Q: Which surface of the target does this nanobody cover?

A: A patch of loops and helices, mixing charged and nonpolar residues, on a glycosyltransferase subfamily 4-like N-terminal domain-containing protein from Enterobacteriaceae. All structures and binding effects here are computed, so experiments might show otherwise.

Q: The target sequence is: MSKKITVFGTRGIPDVLGGVETHCQNLYPAIKQQFDADICVIARSPYVNYKRSVYKKVETYALWAPKKRSLEAIVHSVLAAFRTRIDHSDIVHVHAIGPGLVIPLLRVMGKKVVFTHHGPDYDRQKWGFVAKKILLLGERWAVRYANEVIVISEVINQLIQKNMVAMMRI

The starting nanobody is: EVQLVESGGGLVQPGGSLRLSCAASGYTPSIGYMGWYRQAPGKGREFVAAISRDGITKYADSVKGRFTISRDNSKNTVYLQMNSLRAEDTAVYYCAADGFYGDDPIYWGQGTQVTVSS

Modelled complex:
Amino acid sequence: MSKKITVFGTRGIPDVLGGVETHCQNLYPAIKQQFDADICVIARSPYVNYKRSVYKKVETYALWAPKKRSLEAIVHSVLAAFRTRIDHSDIVHVHAIGPGLVIPLLRVMGKKVVFTHHGPDYDRQKWGFVAKKILLLGERWAVRYANEVIVISEVINQLIQKNMVAMMRI
Amino acid sequence: EVQLVESGGGLVQPGGSLRLSCAASGYTPSIGYMGWYRQAPGKGREFVAAISRDGITKYADSVKGRFTISRDNSKNTVYLQMNSLRAEDTAVYYCAADGFYGDDPIYWGQGTQVTVSS
């Protein structure tokens, strides 16, 4: 029986600029080759030229996101979280700490959640005090409530350990 | 604030070559990916190529084998060597940059015109 994996927290695939985007463009075709799983990557509509498409047997679907910088990731993530109910997703893979804010909602919906931490976005100089607090909350919620947490480097792993007592609970 | 300045566009015959440059200034240590998009008249903006700080490259299928992206981190400059140019490569080419960790909005240059014509 194949599992349905829904992915969000990225602008989209394929051919979207960015580190998260490049990671996802390479990762999910590789997972598709190794496992019998149905994979859908939910893109943000401003960054892609499709509504529905397929990239190397990975389904892609564009959901609306606001063009306003501060709202784009969180509004899209909320919409994507509710989309996982419609799609009957078994596993939800969430990327980055901003979208991580919706992980408690996904857990209440009964989803198995994998979270990948791509780095401490709250350390960027562009964020004001309130936004930094919200991103820190997103990091704490993602690490605490996700079923599995993936980090892209040992530096990020050490940061999470410093900020949290435990990384994983089943 | 990141600022991107393109150069190197122009008119070239089919089969010819051009080299585009884009220099970044401002908060440049935070830039993780730099690259190029293009927009032909009447079409949406299309990804062309990108390169990470560590030299990992990504190309659109339509340009693989003809275009080469490279990066000089000491100058915070990205280059696009365009060979074997075709009429369908005619577009405004935009430099683009993205942050190292986040899903920050893409920073855009002003664009440089590339025209491939007999």
């Amino acid at each position: 029986m194949s599992k349905k994996i829904t992915v969000f927290g990225t602008r989209g695939i394929p051919d979207v600029l960015g580190g998260v985007e490049t990671h996802c463009q390479n990762l999910y075709p590789a997972i598709k080759q190794q496992f019998d799983a149905d994979i859908c990557v939910i893109a943000r509509s401003p960054y892609v030229n499709y509504k529905r498409s397929v990239y190397k047997k990975v389904e892609t679907y564009a959901l609306w996101a606001p063009k306003k910088r501060s709202l784009e990731a969180i509004v899209h993530s909320v919409l994507a979280a509710f989309r996982t109910r419609i799609d009957h997703s078994d596993i939800v893979h969430v990327h980055a700490i901003g979208p991580g804010l919706v992980i408690p909602l996904l857990r209440v919906m009964g989803k198995k959640v994998v979270f990948t931490h791509h780095g401490p976005d709250y350390d960027r100089q562009k964020w004001g005090f309130v936004a930094k607090k919200i991103l820190l909350l997103g990091e704490r919620w993602a690490v605490r409530y996700a079923n599995e947490v993936i980090v892209i480097s040992e530096v990020i792993n050490q940061l999470i350990q410093k900020n949290m007592v435990a990384m994983m609970r089943i | 604030e990141v600022q991107l300045v393109e150069s190197g566009g122009g008119l070239v015959q089919p089969g010819g070559s051009l080299r585009l440059s884009c220099a970044a200034s401002g908060y440049t240590p935070s830039i993780g990916y730099m690259g190029w998009y293009r927009q032909a008249p009447g079409k949406g903006r299309e990804f062309v190529a990108a390169i990470s700080r560590d030299g990992i490259t990504k190309y659109a299928d339509s340009v693989k084998g003809r275009f080469t992206i490279s990066r000089d981190n000491s100058k915070n400059t990205v280059y696009l060597q365009m060979n074997s140019l075709r009429a369908e490569d005619t577009a405004v080419y935009y430099c683009a940059a993205d942050g190292f960790y986040g899903d920050d909005p893409i920073y855009w240059g002003q664009g440089t015109q590339v025209t491939v014509s007999s």

Numbering runs sequentially along each chain, not by an antibody scheme. In the binder, Y27 of CDR1 rests against target Q125, and F100 of CDR3 grazes target R124. Is Y27R+F100I neutral for binding?

A: No, it's predicted to be beneficial, and becomes the working design. Both positions keep those contacts, while binder F47 and A50 now meet target V16 and L17, respectively. Neither substitution can be credited separately.

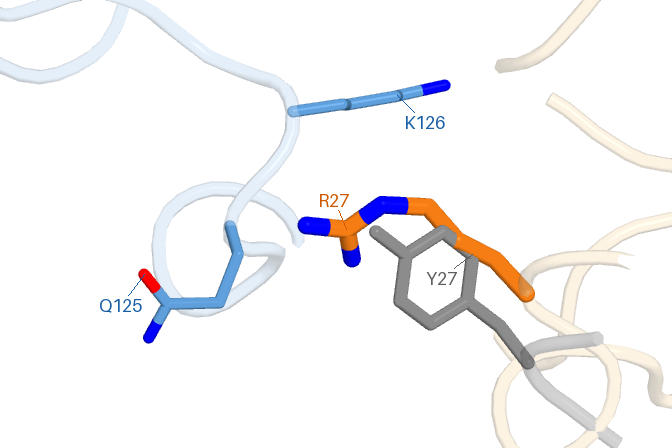
Y27R, with the old side chain gray, the new one orange, and target Q125 and K126 blue. Throughout, dashed lines are the polar contacts of just the one model drawn; the text follows the consensus of the predictions, so the two can differ.

Q: In CDR3, Y101 touches target G119, P120, D121 and R124, and D104 forms salt bridges with target R124 and K126. Does Y101F+D104I bind more tightly than the working design?

A: No, predicted binding is essentially unchanged, so neither is kept. F101 loses target D121, while I104 retains a backbone hydrogen bond to target R11 and lies against R124 and Q125. New packing may offset the lost salt bridges.

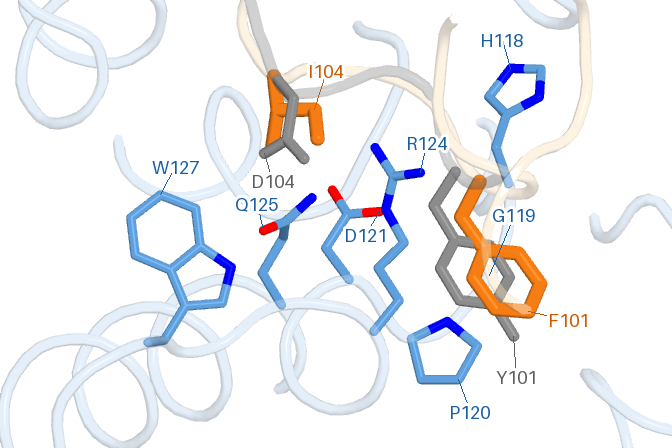
Y101F+D104I near target P120, D121, R124 and Q125.

Q: CDR3's D103 sits near target D121, another negative charge. Is D103T an upgrade?

A: No, it's a large predicted downgrade, with no reliable placement on the target. Easing charge repulsion would ordinarily help, so the contacts don't explain this.

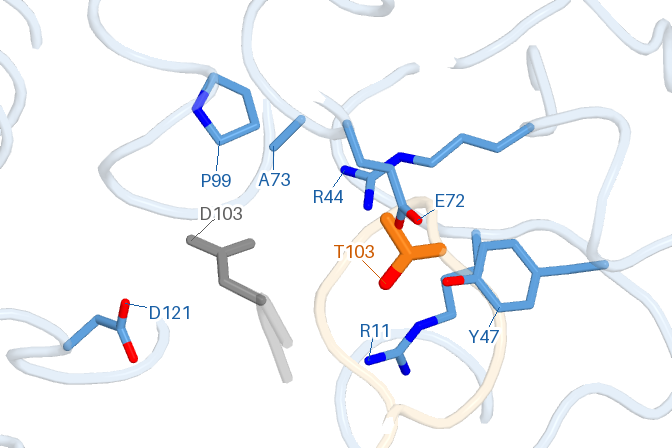
D103T overlaid on the earlier pose, with target R11, Y47 and D121.

Q: CDR3's D98 forms a salt bridge with target R11, touches L17 and G18, and lies near E21. Does D98F bind more tightly?

A: No, far less tightly in the prediction, which finds no convincing complex. Phenylalanine removes the charge that pairs with R11 and probably crowds the site.

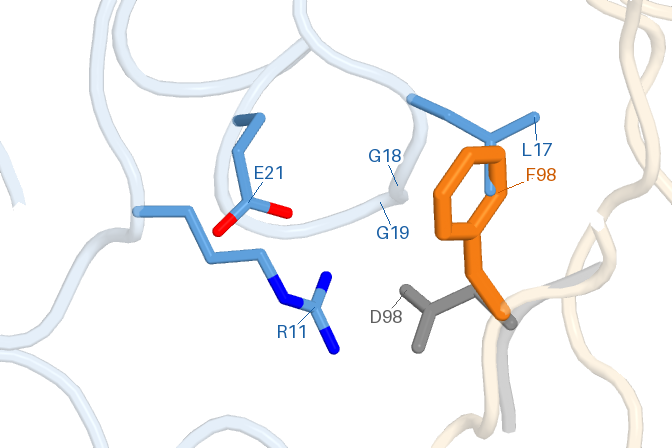
D98F overlaid on the earlier pose, with target R11, L17 and E21.

Q: G102 in CDR3 only brushes target R11 and R124. Is binding lost with G102T?

A: No, the model shows a gain, and the substitution is kept. T102 nestles against target V20, A96 and D121, hydrogen bonding to D121 through both backbone and side chain. Binder D103 also gains bonds to target R124 and W127, though a few contacts elsewhere disappear. Threonine's methyl and hydroxyl seem to suit this partly nonpolar, partly acidic spot.

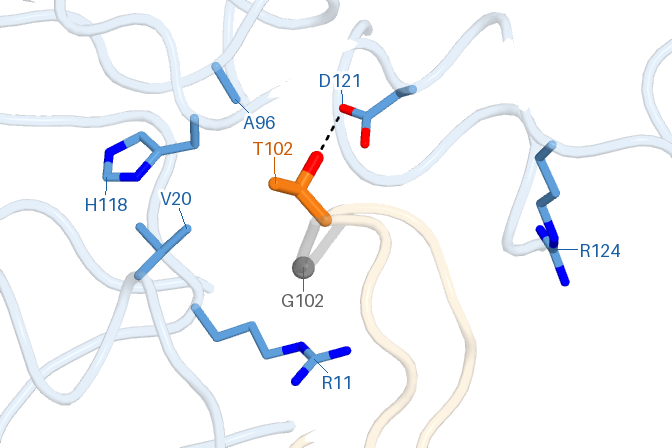
G102T among target V20, A96 and D121.

Q: CDR3's I106 leans on target R11 and Y47. Is binding lower or higher after I106L?

A: Much lower, by prediction, with no dependable binding arrangement. The two side chains are the same size, so where they branch probably matters.

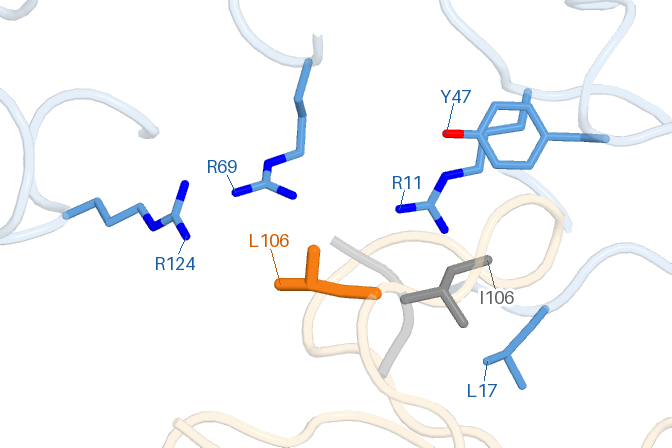
I106L overlaid on the earlier pose, with target R11 and Y47.

Q: Binder D103 now has a salt bridge to target R124 and both packs against and hydrogen bonds to W127. Is D103G neutral?

A: No, it's predicted to be highly detrimental. G103 scarcely reaches target D121, the binder shifts, and its T102 loses the hydrogen bonds to D121. Glycine may leave the loop too flexible and unsupported.

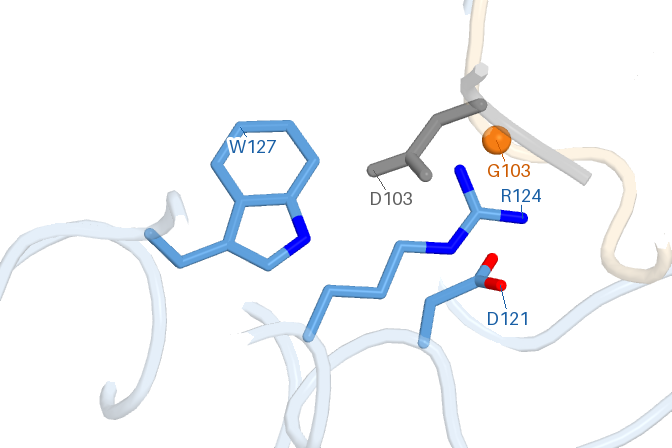
D103G beside target D121, R124 and W127.

Q: CDR1's Y33 covers target L17, G18, G19 and T22, while binder D104 bonds to target R11 and R124. Does Y33P+D104S hold the target more tightly?

A: No, modelled binding is far weaker, and the placement is uncertain. Proline may sacrifice packing and serine a salt bridge, but their effects can't be separated.

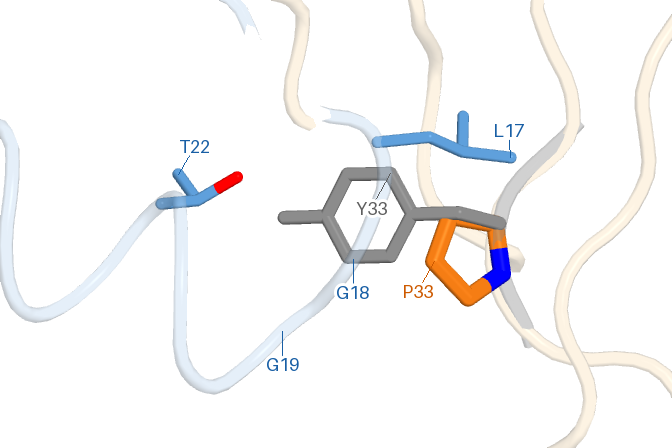
Y33P overlaid on the earlier pose, with target L17, G18, G19 and T22.

Q: Y33S+Y59R replaces that same tyrosine along with CDR2's Y59, which skims target D15. Is it an upgrade?

A: No, it's a steep computed downgrade, without a trustworthy pose. Losing the ring at 33 is a plausible cause, though Y59R may contribute.

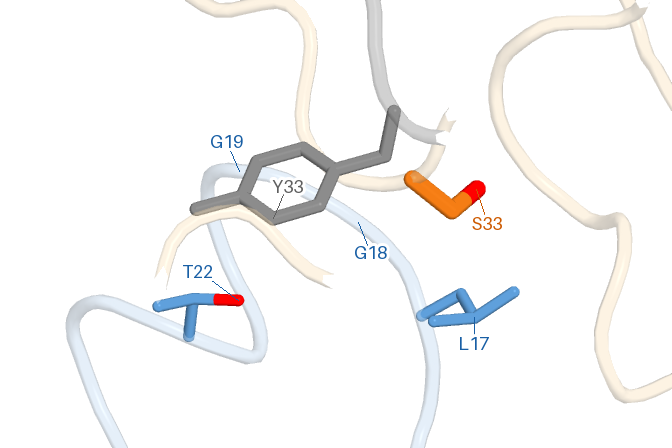
Y33S beside target L17, G18, G19 and T22.

Q: Binder Y101 now lies against target D121, D123 and R124. Does Y101N bind more tightly?

A: No, it's expected to bind far less tightly, and no clear docking emerges. Asparagine probably can't replace the ring's broad surface.

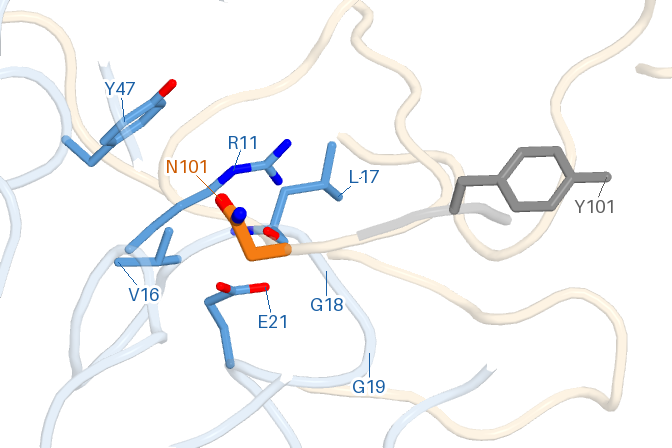
Y101N overlaid on the earlier pose, with target R11, L17 and E21.

Q: Is binding lost with Y101D, at that same site?

A: Yes, predicted binding declines sharply, leaving the pose unresolved. Aspartate removes the ring and may repel target D121 and D123.

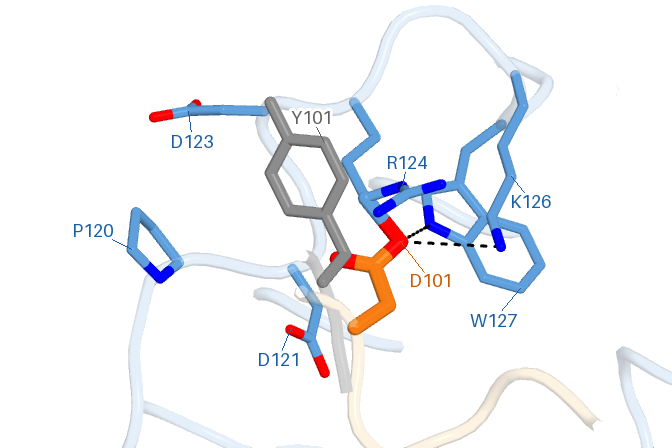
Y101D near target D121, D123 and R124.

Q: Binder D103 still bonds to target R124 and W127, close to D121. With T102 present, is binding lower or higher after D103T?

A: Higher in the prediction, and it joins the working design. T103 gives up the salt bridge, keeps the hydrogen bond and packing with target W127, and meets D121 without repulsion. Only G102T distinguishes this from the earlier D103T variant, so T102 probably positions the loop to let threonine fit.

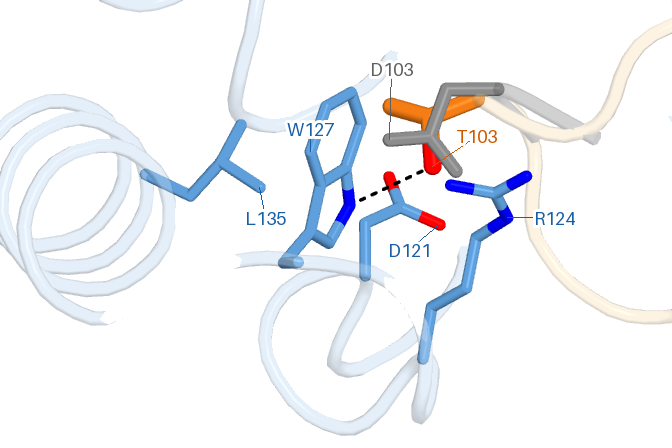
D103T among target D121, R124 and W127.

Q: Binder R27 hardly reaches target Q125 and K126, while I106 rests on target R11 and Y47. Is R27Y+I106L neutral?

A: No, it's computed to be very detrimental, with no credible complex. I106L is similarly damaging alone, making it the likelier cause.

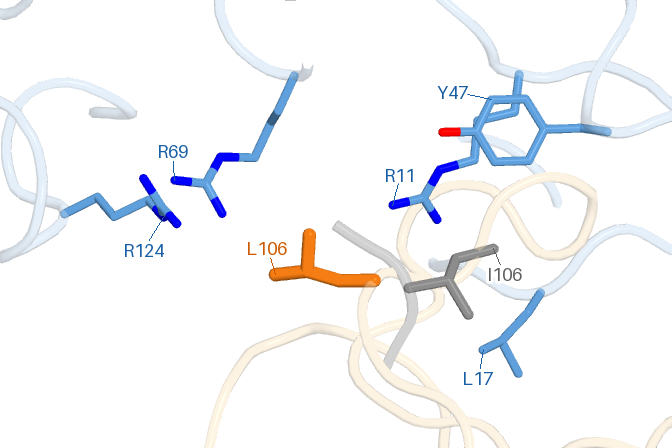
I106L overlaid on the earlier pose, with target R11, L17 and Y47.

Q: Binder T102 fits against target V20, A96 and D121. Does T102S bind more tightly than the working design?

A: No, predicted binding is weaker. Serine preserves the hydrogen bonds to D121 but loses the packing, suggesting that threonine's methyl group matters in its own right.

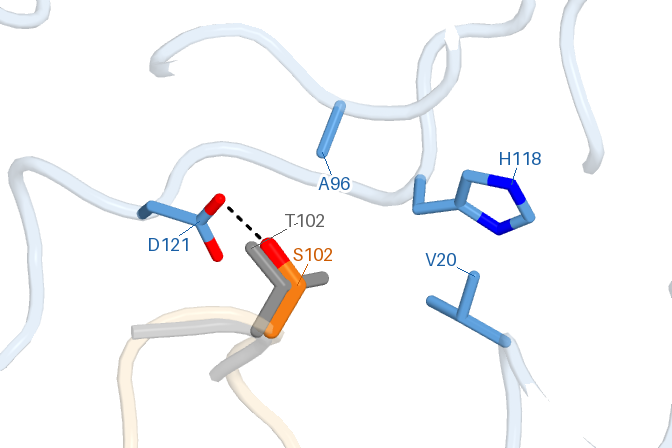
T102S beside target V20, A96 and D121.

Q: Is Y101Q an upgrade, replacing the ring that lies against target D121, D123 and R124?

A: No, it's a major downgrade in the model, which can't place the binder reliably. Although longer than asparagine, glutamine also seems a poor substitute for a flat ring.

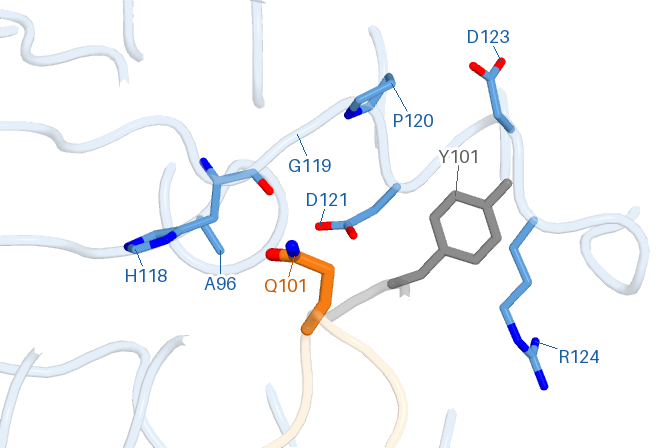
Y101Q overlaid on the earlier pose, with target D121, D123 and R124.

Q: With T103 now beside that tyrosine, does Y101D bind more tightly?

A: No, far less tightly, again as a prediction. D101 forms a salt bridge with target R124 but sits against negatively charged D121. Binder T102 loses some packing, and T103 its hydrogen bond to target W127. The new charge pair apparently can't cover those costs.

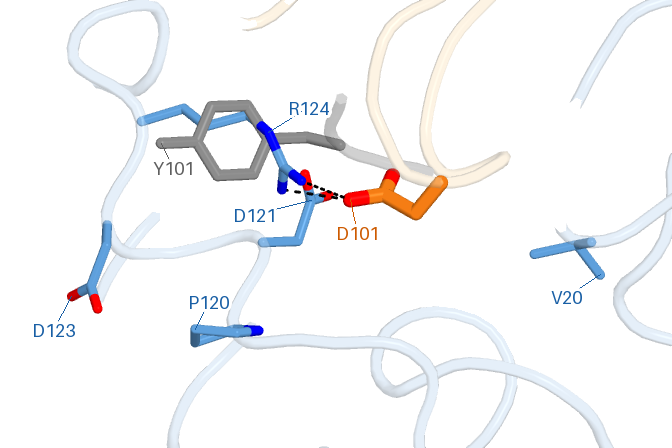
Y101D with target P120, D121, D123 and R124.

Q: Binder Y33 contacts target L17, G18, G19 and T22, and binder I106 contacts target R11 and Y47. Is binding lost with Y33Q+I106L?

A: Yes, modelled binding falls steeply. Q33 touches only target L17 and G18, hydrogen bonding to the G18 backbone, while L106 adds contact with L17. The binder shifts, and its K58 loses a hydrogen bond to target V16. I106L could account for the decline, so glutamine's share is unclear.

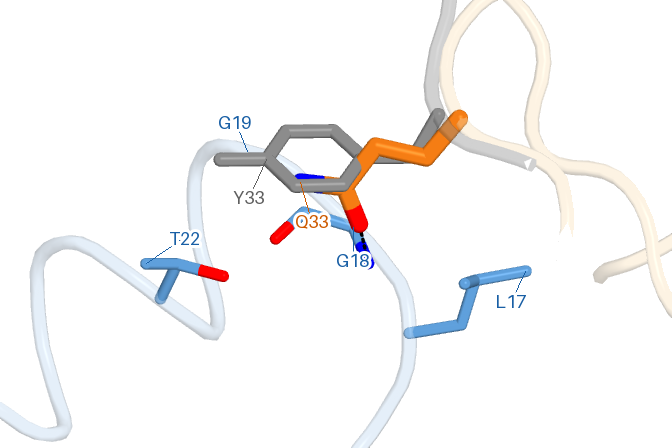
Y33Q beside target L17, G18, G19 and T22.

Q: Y101N+I106L alters the contacts with both the target's D121 region and its R11 and Y47. Is binding lower or higher?

A: Far lower, by prediction, with no settled pose. Each substitution is harmful alone, and neither appears to rescue the other.

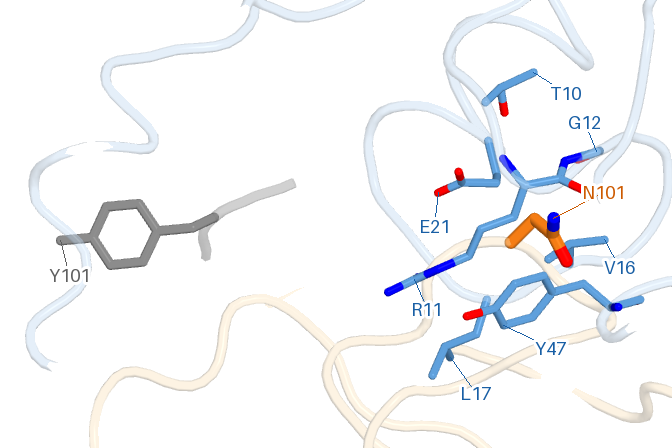
Y101N overlaid on the earlier pose, with target R11, V16 and Y47.

Q: Which design comes out best overall?

A: The one carrying Y27R+F100I+G102T+D103T. It is predicted to bind far better than the start, with moderate confidence in its interface.

Its sequence is: EVQLVESGGGLVQPGGSLRLSCAASGRTPSIGYMGWYRQAPGKGREFVAAISRDGITKYADSVKGRFTISRDNSKNTVYLQMNSLRAEDTAVYYCAADGIYTTDPIYWGQGTQVTVSS

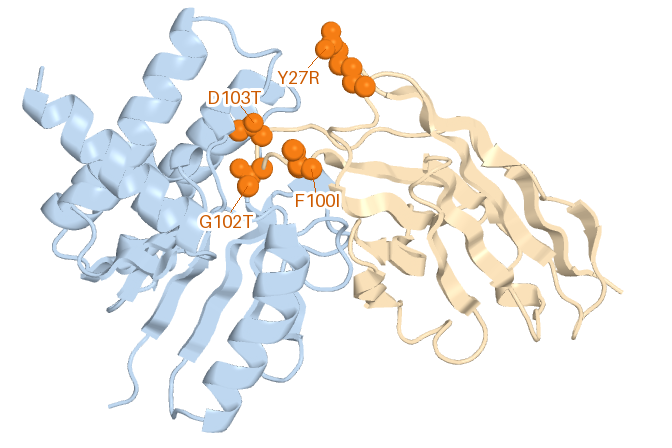
The whole final complex, with the target pale blue, the binder pale orange, and side chains that differ from the start as orange spheres.

Q: What does this target want from a binder?

A: Around target D121, the predictions favor uncharged CDR3 side chains that pack well. That means an aromatic ring at 101, threonine at 102 for both its methyl and hydroxyl, and threonine at 103 once T102 is present. Near target R11, they favor aspartate at 98 and isoleucine at 106, while the charge at 104 appears less essential.

Binder Y33, Y37, F47 and K58 hold the target's stretch from D15 to Q25. Keeping the ring at 33 looks prudent, although it is only ever replaced alongside another substitution.

The predictions disfavor amides or aspartate at 101, phenylalanine at 98, glycine at 103, and even the conservative substitutions T102S and I106L.